Fitting a nanobody to a loop-rich site on a DUF721 protein

A site made largely of loops asks two things of a binder. Its nonpolar side chains need close-fitting cover, while its exposed backbone needs hydrogen-bond partners to replace any water pushed away. With acidic and basic residues nearby as well, both shape and polarity matter. The target here is a DUF721 domain-containing protein from Gammaproteobacteria, possibly just one domain of it, and the binder is a nanobody.

Target: MSFIKLKTILHSKGNDTLDSLLQRVKDIQRLQHIVMESFDRETASHIVGCNIDDGGKLIILCDSGSWQSKIRFSQETVLNHVRKKYPFVTFCEVKVSMKSMKKNVQP

Starting nanobody: QVQLQESGGGLVQAGGSLRLSCAASGSISSSDIMGWYRQAPGKQREFVAISTEEELKYAGSVKGRFTISRDNAKNTVYLQMNSLEPEDTAVYYCNVQQDGRFYWGQGTQVTVSA

In silico complex, binder last:
Amino acid sequence: MSFIKLKTILHSKGNDTLDSLLQRVKDIQRLQHIVMESFDRETASHIVGCNIDDGGKLIILCDSGSWQSKIRFSQETVLNHVRKKYPFVTFCEVKVSMKSMKKNVQP
Amino acid sequence: QVQLQESGGGLVQAGGSLRLSCAASGSISSSDIMGWYRQAPGKQREFVAISTEEELKYAGSVKGRFTISRDNAKNTVYLQMNSLEPEDTAVYYCNVQQDGRFYWGQGTQVTVSA
């Protein structure tokens, strides 16, 4: 998964250089690969984004509440994989993407 | 197996400084990761700084103001906190990561008044 909206990244606030912005994109892409490797292919396909916030929390965005629950069940395994590259990470939060809320309507 | 005891917290005015210490008991090697986290009221515990064998790493909000250091002979990690702001008010927790296991201290309170 490498589709990061470049327009959104380029409009980021702050005094970032182009090199800093490109490094952030590269870091996010690496993180998403690590997270997706923790799951089978079907589950991984429902992960729509990942990030680590400044406080060391891993944030995983998925496309529905049922996938949120399934991914949350494995969050300890995901954290162990992520910490191999990012040892400061200690918490995981799995959120449903607002863009994908349609799947939450029907069981 | 690893027990951690933090000290050095207290009340300080904005702009002030504090130095936290954390002594670890048990077997600690230089390859073990030691660090500091904090938890403000109503918030989740968040990363502040870690010391690995290879590097020191800081949260962006404390970079340039806080310095982590480590004395492996004493199994002790320190956090020098300068230019403190009210937003730094939290319980500060020492952390040791050894063989995939996380060990936490009981925390020391840091309060920064305006």

Every structure and binding change below is a computational prediction, and none is an experimental observation. Numbering runs sequentially along each chain, with no antibody scheme.

The nanobody starts with much of its framework against the target. Its Y37 hydrogen-bonds to the backbone of target F88, its F47 pairs backbone to backbone with target G55, and its R45 and W104 rest on target F91 and T90, respectively. From the binding loops, I33, I50 and K57 cover the target's P87 and F88. All edits are to the nanobody, and each variant is built on and compared with the reference, the best design so far.

With the starting design as the baseline, I50->G/K57->T/F102->W sharply lowers predicted affinity. The model finds no reliable placement for this variant. The first two edits shorten CDR2 side chains that cover target F88, while the third adds bulk in CDR3 against target R83 and T90. Lost cover or crowding could be responsible.

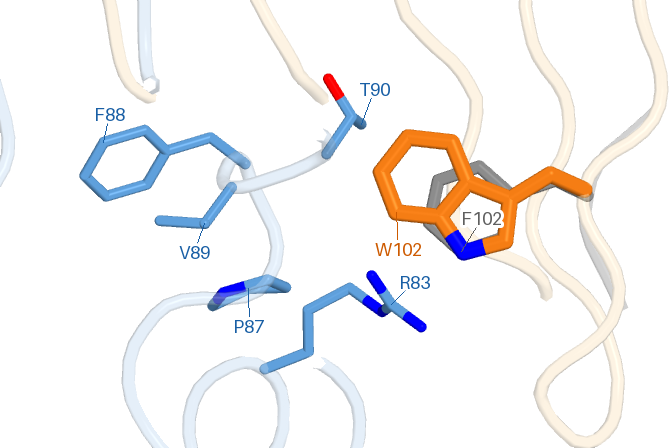
F102->W near target R83, F88 and T90, with the old side chain gray, the new one orange and target residues blue. In every panel, a dashed line is a polar contact in that particular model; the discussion ignores those that don't recur across predictions.

For K57->R/A59->H/Q97->K, the computed verdict is strongly detrimental, and the binding geometry becomes uncertain. In the reference, Q97 in CDR3 hydrogen-bonds to the backbone of target P87. Lysine may serve that bond poorly and brings positive charge toward target R83, though the two CDR2 edits could matter as much.

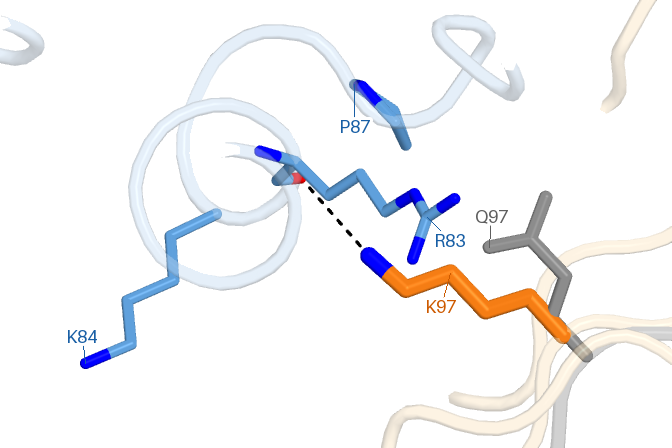
Q97->K near target R83, K84 and P87.

By the model's reckoning, the E54->D variant binds about as well as the reference. This CDR2 residue keeps its charge and has no lasting target contact at either length. The reference stays.

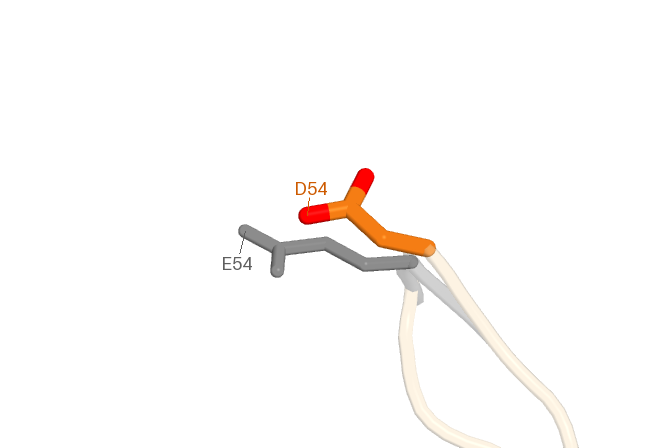
E54->D, with no target residue close enough to draw.

The A59->H/Q97->E/F102->A variant should bind far less avidly than the reference. No dependable complex emerges. Unlike glutamine, charged glutamate cannot donate a hydrogen bond to a backbone carbonyl, and alanine removes the ring lying against target R83 and T90. Histidine also adds bulk beside target D54, so there are three suspects.

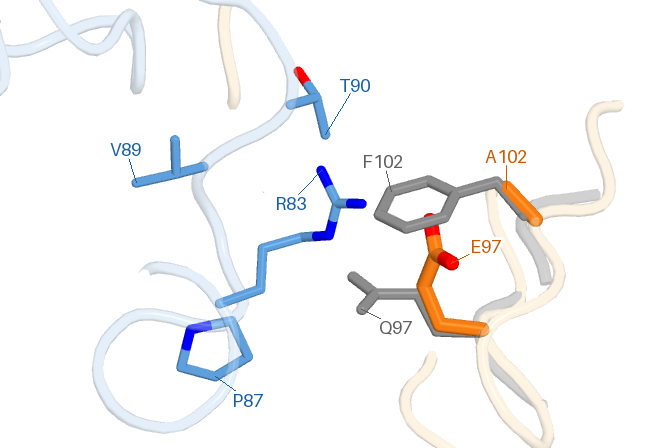
F102->A and Q97->E near target R83, P87 and T90.

Set against the reference, F102->V comes out better in the prediction. Valine only grazes target R83, where phenylalanine leaned on both R83 and T90. The nanobody shifts, bringing its W104 onto target F91 while giving up the I33 contact with target P87 and the backbone hydrogen bonds from G60 and S61 to target D54. The contacts alone do not explain the gain, although a smaller side chain may allow a more comfortable seating. This becomes the reference.

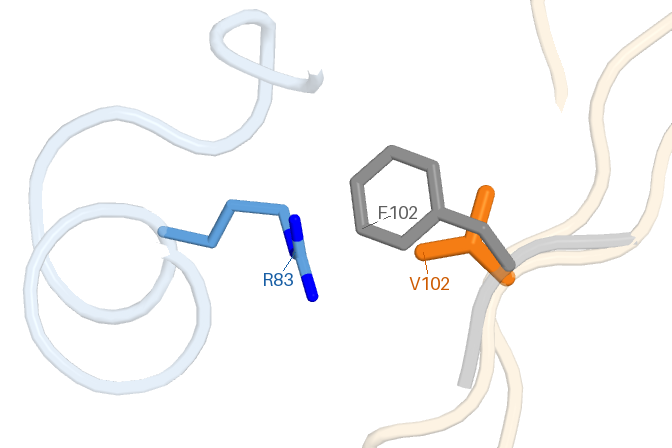
F102->V beside target R83.

Measured from that baseline, G100->T/V102->L greatly reduces predicted affinity. Both CDR3 positions make only glancing contact in the reference, near target N80 and R83, and enlarging them leaves the model unable to settle on a complex. The loop may lack room in this arrangement.

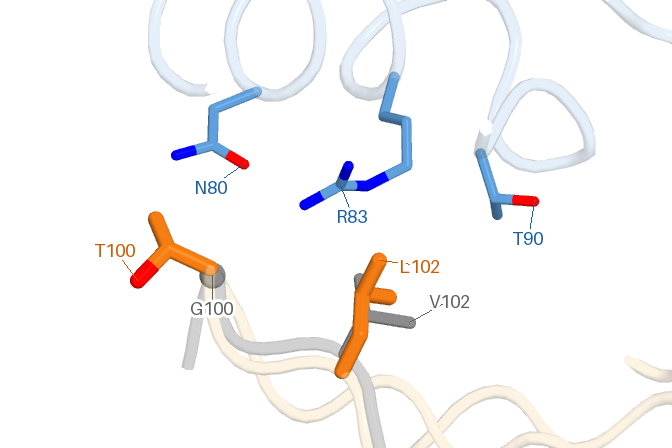
G100->T and V102->L near target N80, R83 and T90.

The computed verdict on I33->R/K57->Y/A59->N is beneficial. In CDR1, R33 lies against target P87, which isoleucine only brushed, and hydrogen-bonds to the backbone of target R83. Y57 covers both target P87 and F88, where lysine reached only F88. N59 adds a hydrogen bond to the backbone of target D54, where alanine had no steady contact.

The nanobody moves again, so that its T52 meets target P87, and its Y37 touches target F91 and hydrogen-bonds to T90. An aromatic ring suits a proline and phenylalanine surface, and polar side chains suit exposed backbone, but no single edit can take the credit. All three carry forward.

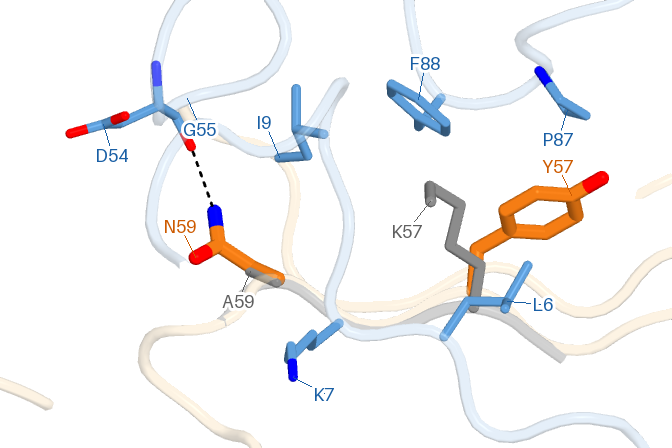
K57->Y and A59->N near target D54, G55, P87 and F88.

The model rates Q97->W/V102->G a much weaker binder than the new reference, and cannot place it with confidence. A bulky indole replaces the amide that bonds to the backbone of target P87. Glycine, meanwhile, removes the valine that now rests on target T90. Either change could unseat CDR3.

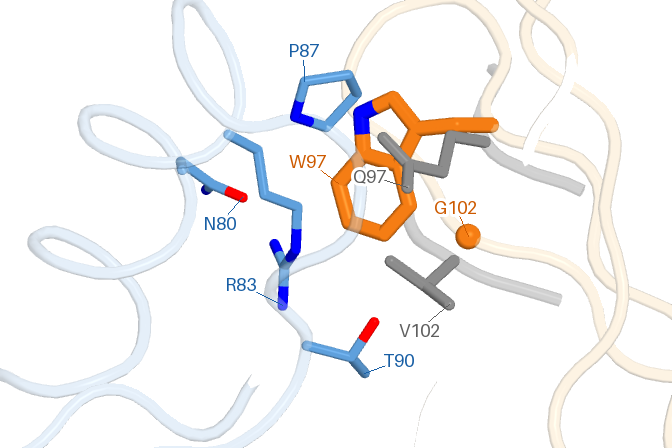
Q97->W and V102->G near target R83, P87 and T90.

The N59->Y variant is expected to bind far less tightly than the reference. The hydrogen bond to the backbone of target D54 disappears, and tyrosine merely skims that residue. Since this is a lone edit, it suggests that a compact polar group suits the spot much better than a large ring.

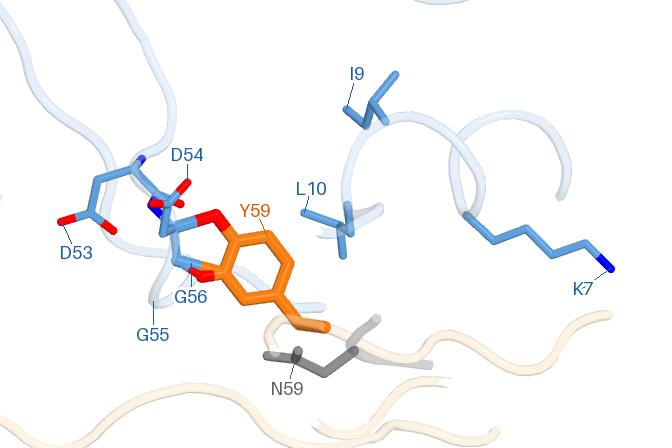
N59->Y near target K7, D54 and G55.

Compared with the present reference, G100->T/V102->L is predicted to be better. T100 sits against target N80, which glycine hardly reached, and L102 spans target R83 and T90, where valine covered only T90. This same pair fared very badly before the edits at 33, 57 and 59. Those edits, and the repositioning that came with them, plausibly let the larger side chains fit. The pair joins the reference.

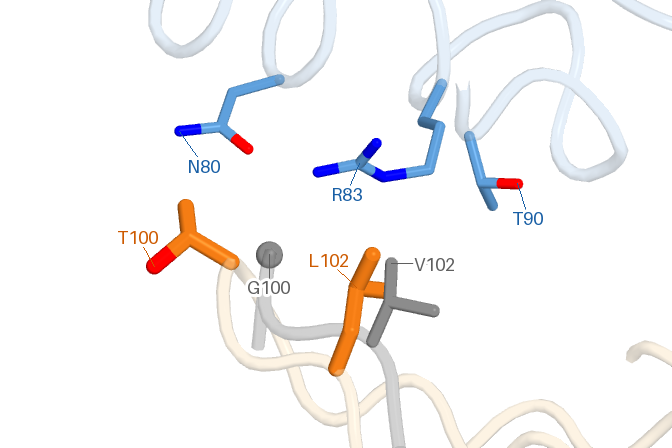
V102->L and G100->T beside target N80, R83 and T90.

From this baseline, Y57->D/T100->L causes a steep fall in predicted affinity, with no trustworthy binding mode. Aspartate puts a short, charged group where a ring covered target P87 and F88, a poor chemical match. Leucine may also be too large beside target N80, and the two effects cannot be separated.

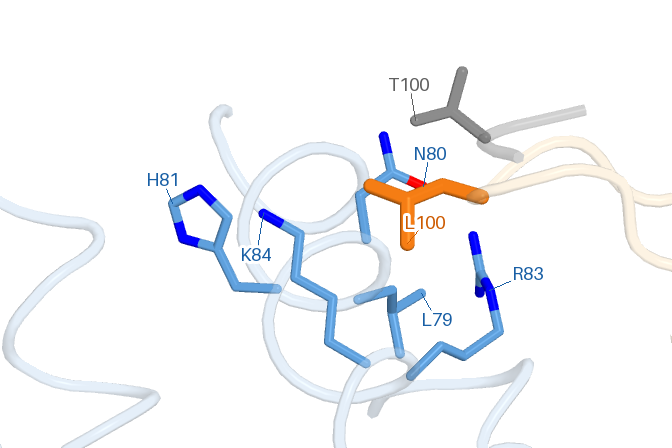
T100->L near target N80, R83 and K84.

For E54->D on this reference, the computed verdict is inconsequential. Once again neither acid holds a contact with the target, and the edit is left behind.

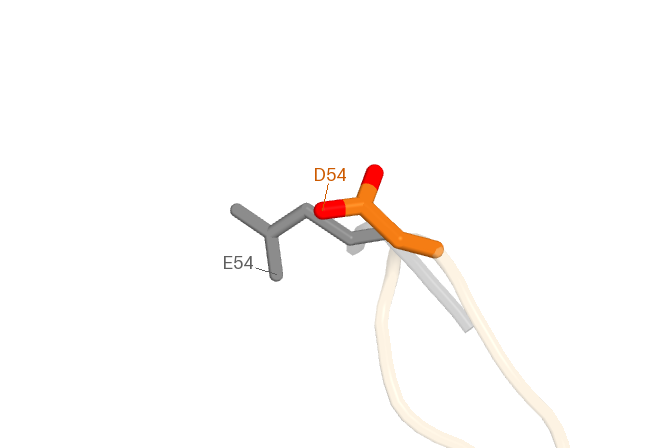
E54->D, with no target residue near enough to appear.

As the model sees it, L56->I/Y57->T/L102->G is a far weaker binder than the reference, and its position on the target is unresolved. L56 in CDR2 has no steady contact to lose. The likelier costs are stripping the ring from target P87 and F88 and the leucine from target R83 and T90.

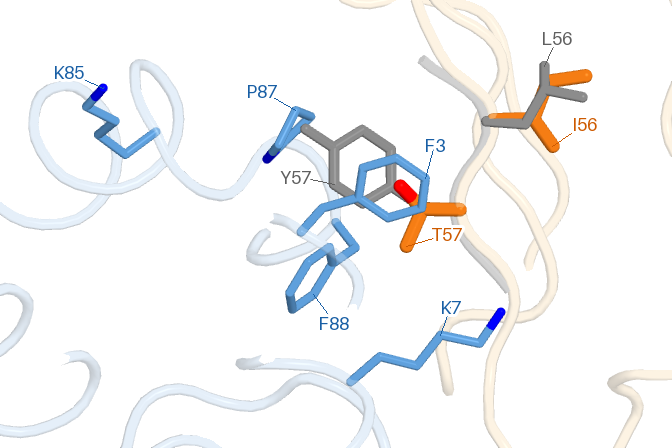
Y57->T and L56->I near target K7, P87 and F88.

The I50->L/E54->D variant should bind more avidly than the reference. Isoleucine at this stage touches only target P87, whereas leucine, branching one carbon farther out, reaches F88 too. The gain comes even though the nanobody's Y37 loses its hydrogen bond to target T90 and its contact with F91. Position 54 still holds no contact, and its edit was neutral alone, so leucine is the probable cause. Both edits are kept.

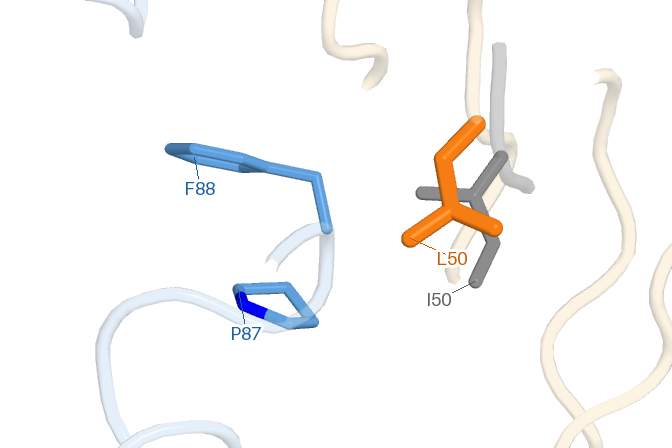
I50->L against target P87 and F88.

Next to the updated reference, L56->K/L102->M comes out worse in the prediction. Methionine keeps the contact with target T90 but loses R83, and the nanobody's R33 drops its hydrogen bond to the R83 backbone. Position 56 stays peripheral, though it now carries a positive charge near target K7. Either the looser hold on R83 or that charge could account for the decline.

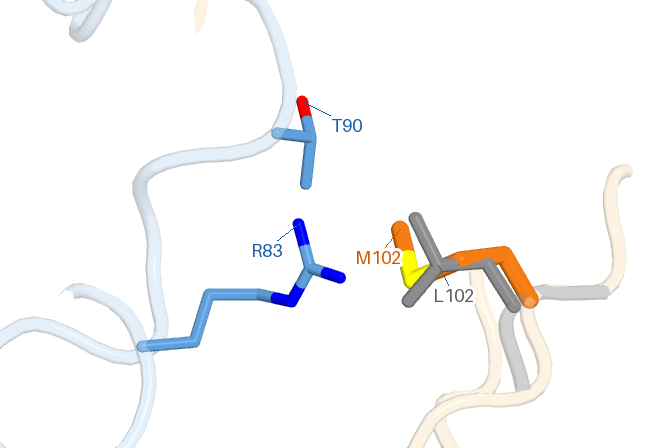
L102->M beside target R83 and T90.

Taking the same baseline, Y57->K/T100->G lowers predicted affinity. Both positions return to their starting residues, and the nanobody shifts. Lysine touches target P87 but no longer covers F88, while glycine trades a firm contact with target N80 for faint ones with N80 and R83. The thinner coverage fits the loss, without showing which edit matters more.

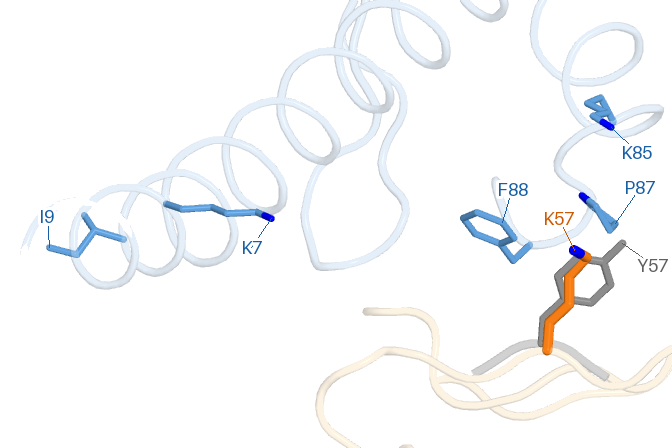
Y57->K near target K85, P87 and F88.

The computed verdict on Q97->R is strongly detrimental. Arginine gives up the hydrogen bond to the backbone of target P87 and presses against target R83, bringing two positive charges together. Its neighbours suffer too: the nanobody's R33 and L102 lose their holds on R83, and its T100 leaves target N80. A regained hydrogen bond from Y37 to target T90 does not compensate. Repulsion and crowding probably disturb this whole corner.

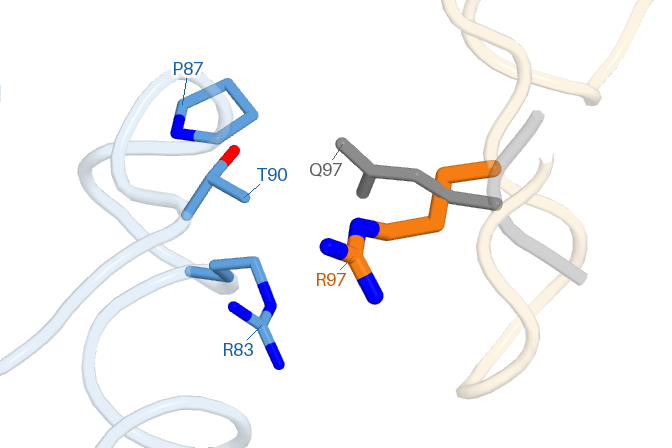
Q97->R near target R83, P87 and T90.

The best design overall is therefore the one reached with I50->L/E54->D. Relative to the start it carries I33->R/I50->L/E54->D/K57->Y/A59->N/G100->T/F102->L. It is predicted to bind far better, and its interface is modelled with confidence.

Final nanobody: QVQLQESGGGLVQAGGSLRLSCAASGSISSSDRMGWYRQAPGKQREFVALSTEDELYYNGSVKGRFTISRDNAKNTVYLQMNSLEPEDTAVYYCNVQQDTRLYWGQGTQVTVSA

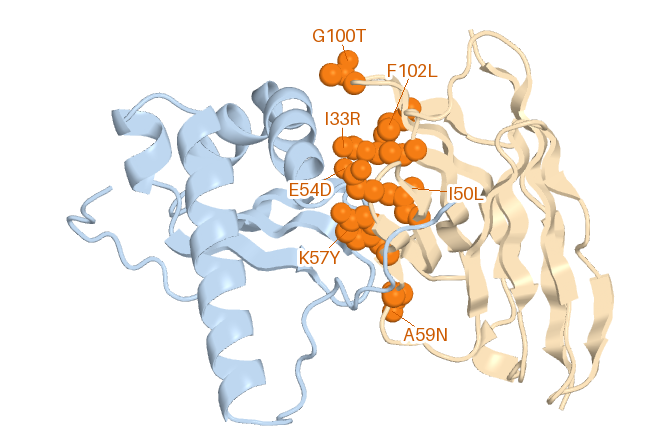
The final complex, with the target pale blue, the nanobody pale orange and side chains that differ from the start as orange spheres.

The predictions favor a binder that surrounds the target's P87 and F88 with close-fitting side chains, here leucine at 50 and tyrosine at 57, supported by T52 and F47. Around that patch they favor polar groups that reach target backbone: the nanobody's R33 to R83, Q97 to P87, N59 to D54 and Y37 to F88. Arginine is useful or costly according to placement, bonding to the backbone of target R83 from position 33 but crowding its charge from position 97.

In CDR3, the predictions favor moderate size, with threonine at 100 against target N80 and leucine at 102 across target R83 and T90, although that pair helps only once the edits at 33, 57 and 59 are present. The framework completes the interface, with R45 and W104 on target F91 and E46 and F47 at target G55, while E55 in CDR2 forms a salt bridge with target K7. Nanobody position 54 accepts either acid.

The clearest things to avoid are a large ring at 59 and arginine at 97, where every replacement for glutamine appears in a much poorer variant. Variants that swap out the tyrosine at 57 or cut 102 down to alanine or glycine also fare worse in the predictions, though always in company with other edits.